# Nanobody replacements against a TfoX N-terminal domain

A loop phenylalanine, contacted by all three CDRs of the starting nanobody, stood out in the binding site. The target was a TfoX N-terminal domain-containing protein from Opitutaceae, possibly just one domain of it.

Target sequence: MKTPKPTNRHLWLLDPLADEPTLIVRSMFVGQAVYLDGRMVLYLADRAEPWRGVCVPMERDQHPALIAELPALAPHPELPKWLYLPESADTFERDAEWLVSRIQARDSRIGITPTPKKPKRHNPLEQNAGL

Starting nanobody: QVQLQESGGGLVQPGGSLRLSCAASGDISNALGVGWYRQAPGHQRELVAVKMLKNYIYYTESVKGRFTISRDNARKMVYLQMNSLKPEDTAVYYCNAGFFYDDDRYYDFDDYWGQGTQVTVSS

Modelled complex:
């Protein structure tokens, strides 16, 4: 048994990336943010619409090209810079697997590299954790 | 930098009510999410309620119908109204806000936590 129980019902999508040394998955509220090579490439949410499916961070000028390949994608209703594939899409698993295959291949249309805002001060209001 | 400060915790009898407040030192209108976590002794911190962006509100199952989250962006406040309190709601409650987006630019995700406020529901 490889994993006892996933905490997010979409985490199985990341199985093809499991051996990537730069893969980072971190919790963000109702979903999991996925980074590869320092780029945020996916946000996986499993609660309720419009946070139930696969979100694809990317630049807006890349939207038309990616939607042309996966017509089930559309701008996220609350964060339109992200494209969104709802779990309710008829082809959800096939399309989500296609997205992951493009991410594995480093398709430059998918993902964003965050701009550093400024050095974060240690321990802003938390106790002595992370001195 | 945003600092968060909770208030409104205390001791209450079962069936009672409390309203938690969270004051932010800066603008929280662009947060990806603002919300409340709680941690009881011997347990992991759990998400209680969060307001994502504009419209989406999540509540953990055990508090649905009893707790209400709200926010006042002009006053930089987040609230948690807790009704019909039960002993199992006893915990330290933490306010949390997270940011990664400003205008059309992405930034490193950055989240902030208050120091917590104790809620105790007497058995």
């Amino acid at each position: 048994m490889k994993t006892p129980k996933p905490t997010n019902r979409h985490l199985w999508l990341l199985d093809p990336l499991a051996d990537e040394p730069t893969l980072i998955v971190r919790s963000m509220f109702v979903g999991q943010a996925v980074y590869l090579d320092g780029r945020m490439v996916l946000y996986l949410a499993d609660r309720a619409e419009p946070w139930r499916g696969v979100c694809v961070p990317m630049e807006r000028d890349q939207h038309p090209a990616l939607i042309a390949e996966l017509p089930a994608l559309a701008p996220h209703p609350e964060l339109p810079k992200w494209l969104y594939l709802p779990e309710s899409a008829d082809t959800f698993e096939r399309d989500a697997e296609w997205l992951v295959s493009r991410i594995q291949a480093r398709d430059s249309r998918i993902g964003i590299t965050p701009t550093p805002k400024k050095p974060k001060r240690h321990n802003p209001l938390e106790q002595n954790a992370g001195l | 930098q945003v600092q968060l400060q909770e208030s409104g915790g205390g001791l209450v009898q079962p069936g009672g009510s409390l309203r938690l407040s969270c004051a932010a030192s800066g603008d929280i209108s662009n947060a990806l999410g603002v919300g409340w976590y709680r941690q009881a002794p011997g347990h992991q911190r759990e998400l209680v309620a969060v307001k994502m962006l504009k419209n989406y509100i999540y509540y953990t199952e055990s508090v649905k119908g009893r707790f209400t989250i709200s926010r006042d962006n002009a006053r930089k406040m987040v609230y948690l109204q807790m009704n019909s309190l039960k002993p199992e709601d006893t915990a330290v409650y933490y306010c949390n806000a997270g940011f990664f987006y400003d205008d059309d630019r992405y930034y490193d995700f950055d989240d902030y936590w208050g120091q917590g406020t104790q809620v105790t529901v007497s058995s």

All structures and binding outcomes here were computed, not measured. Numbering runs sequentially along each chain, without an antibody scheme.

The phenylalanine was the target's F29. Nearby, binder CDR2 met the target's W51 and E78, while CDR3 reached K81, W82 and the I112–K117 loop. Each candidate made replacements in the binder and was compared with the reference, the best design up to that point.

## 1. G98R and Y107V

With G98R and Y107V in CDR3, predicted binding deteriorated sharply. G98 had grazed the target's F29, and Y107 had rested against its T115 and K117. The candidate could not be placed reliably, so crowding by arginine and loss of the ring remained only possible causes.

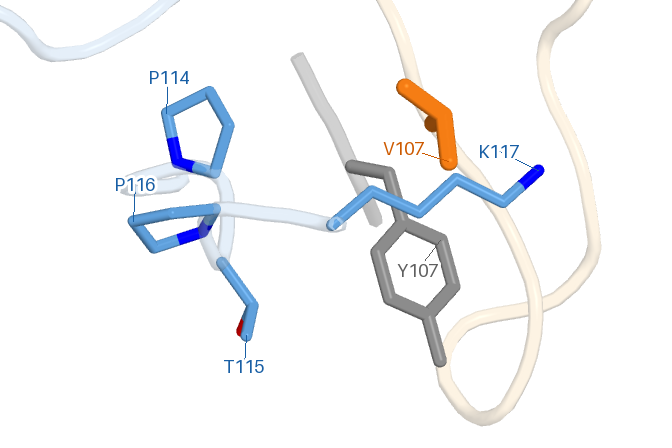
Y107V, overlaid on the earlier pose by target residues P114–K117, with the old side chain gray, the new one orange and the target blue. These views use one predicted model apiece and draw its polar contacts as dashes; the text goes by what most predictions agree on, which may be fewer bonds.

## 2. G98K and F109L

The G98K and F109L candidate was impaired in modelled binding. Lysine reached the target's M28 and F29, but leucine kept only M28 from the R26, M28 and F29 patch that F109 had covered. Binder L32 also left F29. The smaller side chain may have covered this patch less well, though neither replacement was tested alone.

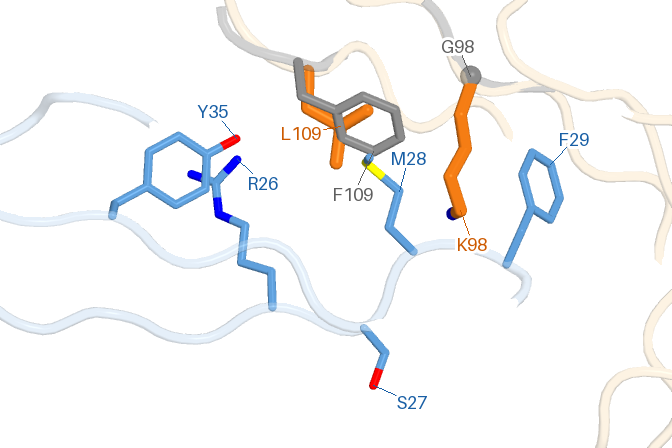
F109L and G98K near target R26, M28 and F29, with the old binder overlaid on the new pose.

## 3. K54H

The predicted effect of K54H, in CDR2, was weaker binding. The backbone of K54 had hydrogen-bonded to the target's E78, which histidine only brushed as the binder repositioned. Lysine's positive charge may also have suited this acidic neighbor better than a mostly neutral ring.

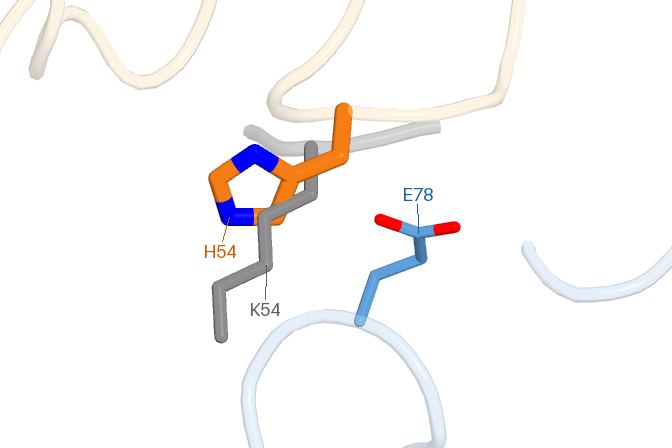
K54H beside target E78.

## 4. L53R

L53R, also in CDR2, was a predicted regression from the reference. Leucine had lain against the target's W51 and E78, whereas arginine scarcely reached E78 and L79. It formed no salt bridge with E78, so the replacement apparently gave up packing for little return.

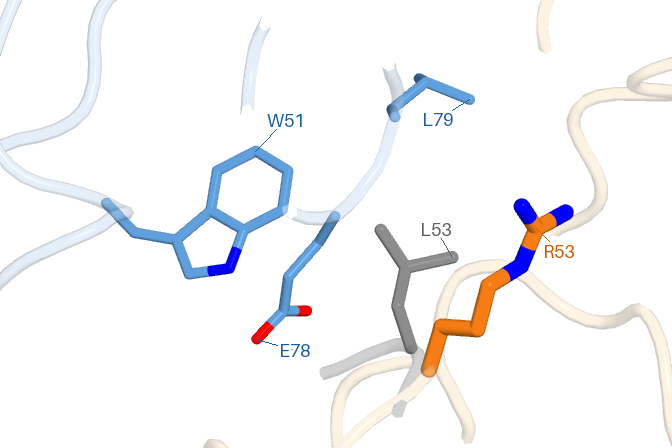
L53R with target W51, E78 and L79.

## 5. L53R and D108I

Predicted affinity went down when L53R was paired with D108I in CDR3. Arginine again lost the target's W51. Isoleucine settled against T115, which aspartate had only skimmed, but the binder moved and its Y106 left the target's K81 and W82. The added nonpolar contact did not rescue L53R.

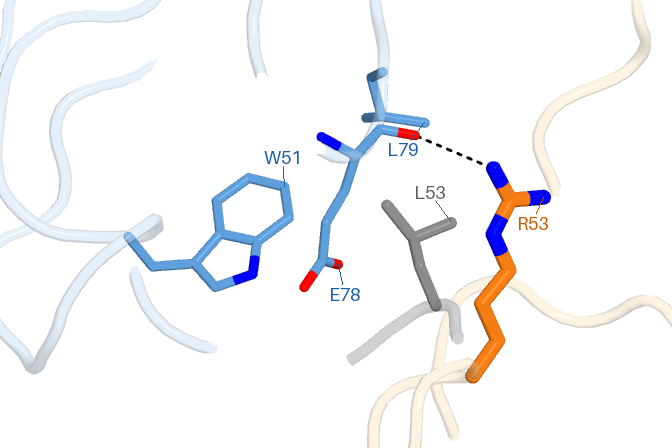
L53R, from the paired candidate, near target W51, E78 and L79.

## 6. M52S and F109Y

With M52S in CDR2 and F109Y in CDR3, predicted binding improved. Serine gave up methionine's contacts with the target's V30 and W51, kept F29 and hydrogen-bonded to E78. Tyrosine stayed on M28 and exchanged packing against R26 and F29 for a hydrogen bond to the F29 backbone. Either new hydroxyl could have helped. Both replacements entered the reference.

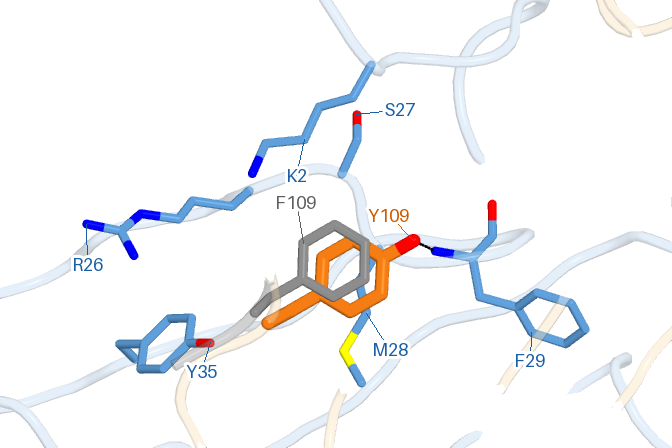
F109Y with target R26, M28, F29 and Y35.

## 7. Y56Q and D103E

The candidate carrying Y56Q in CDR2 and D103E in CDR3 was severely impaired in modelled binding. Y56 had touched the target's F29 and A48–W51, with a backbone hydrogen bond to E78. In the altered pose, glutamine retained only P50, and E103 lacked the backbone bond that D103 had made to the target's K81. A flexible amide was plausibly a poor substitute for a broad ring, although the two effects were not separated.

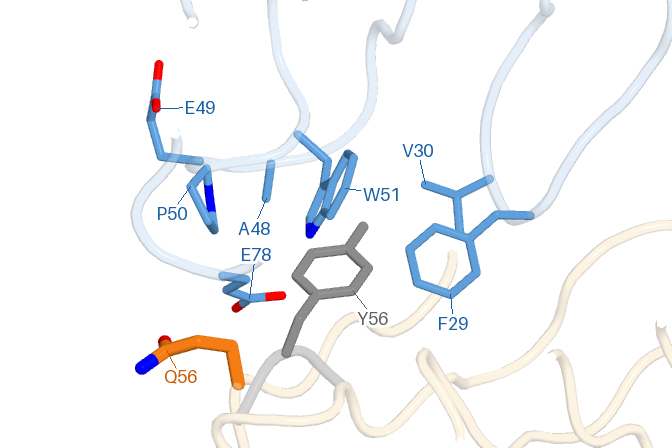
Y56Q beside target F29, A48–W51 and E78.

## 8. D108L and Y109E

The expected effect of D108L with Y109E was weaker binding. In the reference, D108 had formed a salt bridge with the target's R26 and a hydrogen bond with Y35; leucine merely leaned on Y35. Glutamate held no lasting contact in place of tyrosine's with M28 and F29. Binder F100 also lost the target's M28, M40 and W82, suggesting a wider disturbance of CDR3.

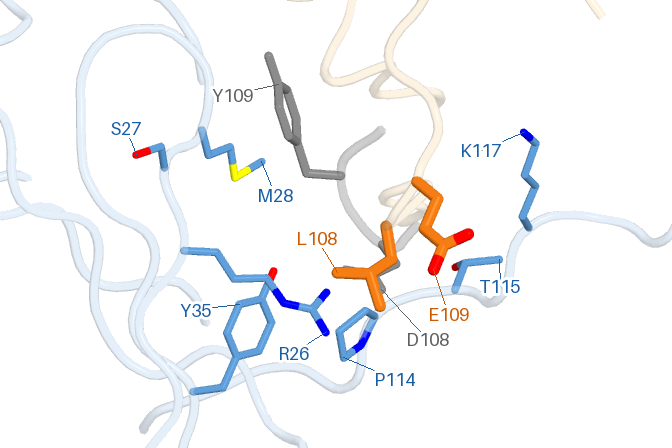
D108L and Y109E near target R26, M28 and Y35.

## 9. F100R and Y109Q

F100R with Y109Q was a large predicted regression. F100 had nestled among the target's M28, M40, W82 and I112, and Y109 had also lain on M28. No dependable pose emerged, but charged and polar side chains were probably ill suited to that hydrophobic surface.

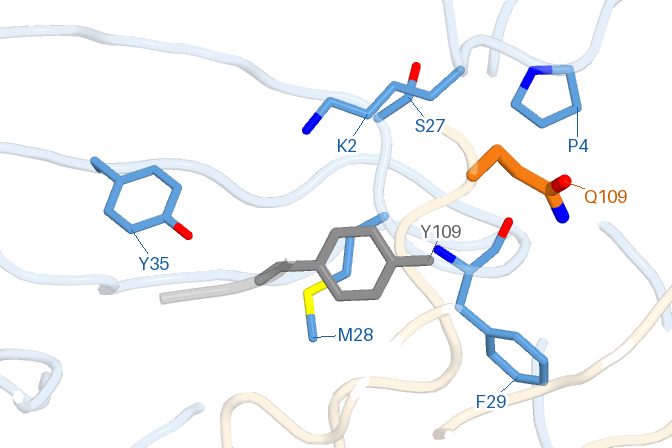
Y109Q, overlaid on the earlier pose near target M28, F29 and Y35.

## 10. D108V and Y109S

Predicted affinity fell steeply for D108V with Y109S. As the binder shifted, valine met the target's M28 without aspartate's bonds to R26 and Y35, and serine moved to K117. Binder F100 again lost M28, M40 and W82. A hydroxyl without the ring seemed insufficient at 109, though the lost aspartate could also have been responsible.

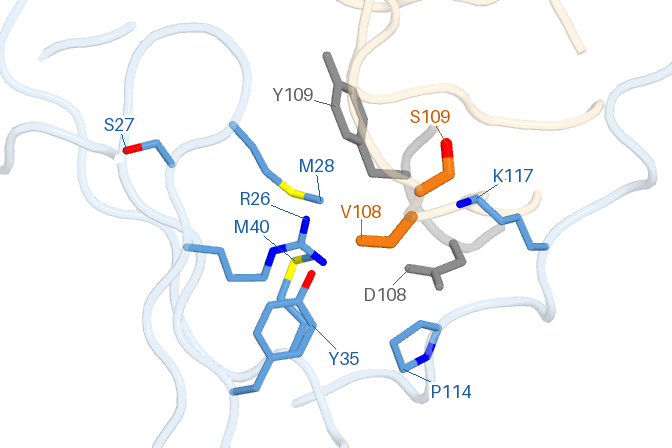
D108V and Y109S with target R26, M28, Y35 and K117.

## 11. Y56F

With Y56F alone, predicted binding improved. Phenylalanine kept tyrosine's contacts with the target's F29 and A48–W51, along with the backbone hydrogen bond to E78, so the contacts did not explain the gain. Perhaps the ring did the work and the hydroxyl was costly to shield from water. Y56F was carried forward.

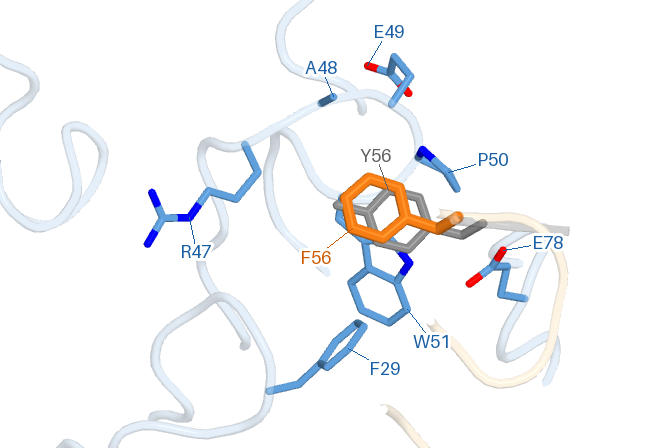
Y56F beside target F29, A48–W51 and E78.

## 12. Y107F and D111E

Modelled binding was improved in the candidate with Y107F and D111E, both in CDR3. Tyrosine had rested on the target's T115 and K117. In a rearranged pose, phenylalanine sat among Y35, M40, I112, T113 and P114, and its backbone paired with those of T113 and T115. Losing the hydroxyl may have favored this largely nonpolar niche. Neither residue at 111 held a steady target contact, but an indirect contribution remained possible. Both replacements joined the reference.

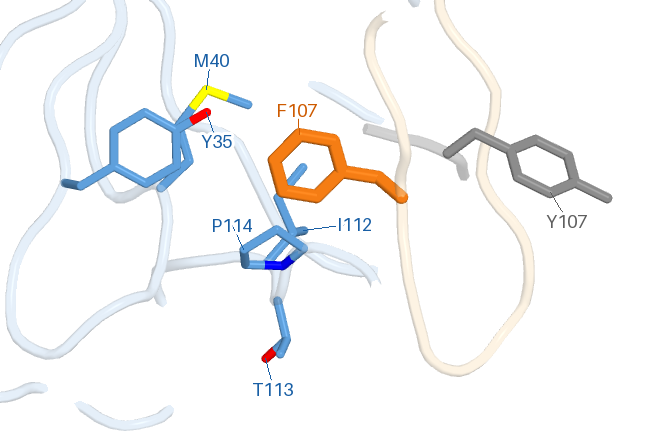
Y107F among target Y35, M40 and I112–P114, with the old binder overlaid on the new pose.

## 13. Y106P and D108G

The predicted effect of Y106P with D108G was much weaker binding. Y106 had stretched along the target's T113–P116, but proline touched only T115. Glycine lost D108's hydrogen bond to T115 and salt bridge to K117, and the binder was displaced. Rigid proline and flexible glycine may also have distorted the backbone around binder F107.

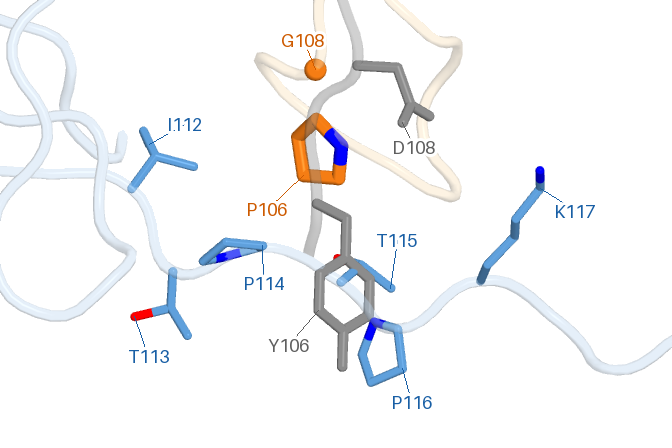
Y106P and D108G along target I112–K117.

## 14. V50G and F107M

V50G in CDR2 with F107M was a major predicted regression. Valine had pressed against the target's F29 and V30, while glycine hardly reached F29. With the binder reoriented, methionine lost F107's niche and backbone bonds, only skimming P114, T115 and K117. Hydrophobicity without a ring's shape may have been inadequate, though the missing valine complicated that reading.

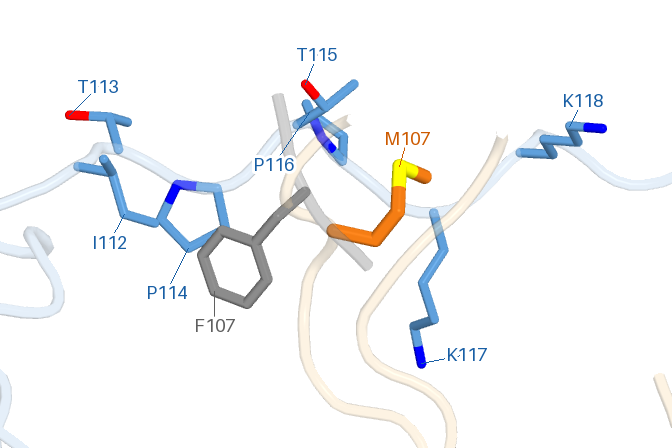
F107M beside target I112–K118.

## 15. G33I and Y106T

Predicted affinity went down for G33I in CDR1 with Y106T. Isoleucine made fuller contact with the target's F29 than glycine had, but binder V50 lost F29, perhaps crowded out. Threonine only brushed the target's E59, T113 and T115, probably being too short to match tyrosine's coverage of T113–P116. Binder D108 also lost its hydrogen bond to T115.

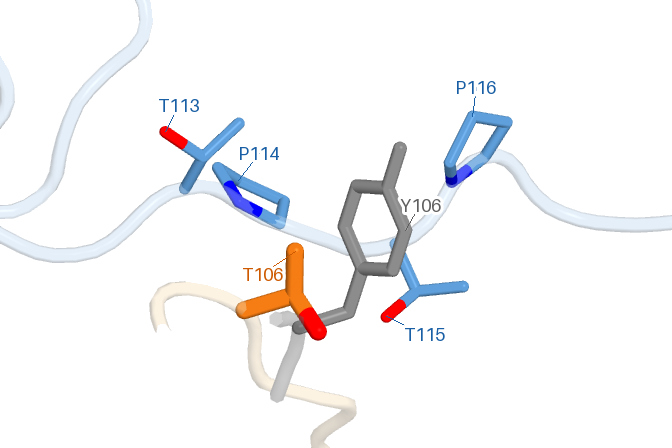
Y106T along target T113–P116.

## The resulting design

Candidate 12 was the best overall, carrying M52S, Y56F, Y107F, F109Y and D111E. Its interface was confidently modelled, and its predicted binding far exceeded that of the starting nanobody.

Final nanobody: QVQLQESGGGLVQPGGSLRLSCAASGDISNALGVGWYRQAPGHQRELVAVKSLKNFIYYTESVKGRFTISRDNARKMVYLQMNSLKPEDTAVYYCNAGFFYDDDRYFDYDEYWGQGTQVTVSS

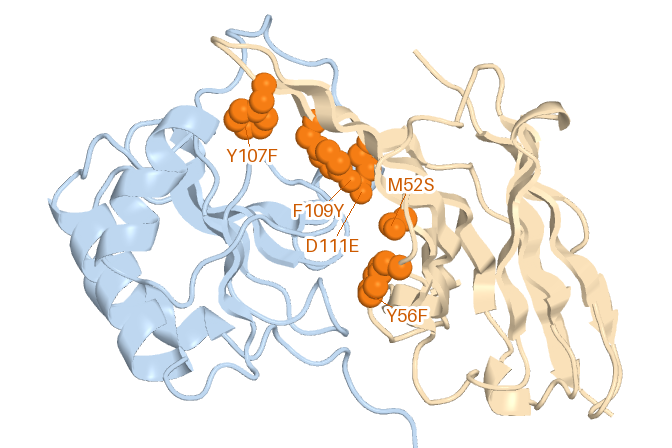
The final complex, with the target pale blue, the binder pale orange and side chains differing from the start as orange spheres.

## What the target wanted

The predictions favored aromatic binder side chains on the target's hydrophobic surfaces: F56 against A48–W51, F100 against M28 and W82, Y106 along T113–P116, and F107 among Y35, M40 and I112. Phenylalanine was preferred to tyrosine at 56 and probably at 107, whereas the favored tyrosine at 109 hydrogen-bonded to the target's F29 backbone. Binder L32 and V50 supplied aliphatic cover for F29 itself.

The favored polar contacts joined binder S52 and the backbones of N55 and F56 to the target's E78, and paired the F107 backbone with T113 and T115. Binder D102 and D108 matched the positive charges of target K81 and K117.

The predictions argued against arginine at binder position 53 and histidine at 54. More tentatively, since these replacements came in pairs, they disfavored removing the aromatic rings, losing the aspartate at 108, shrinking V50, or putting bulky side chains at G33 and G98 next to the target's F29.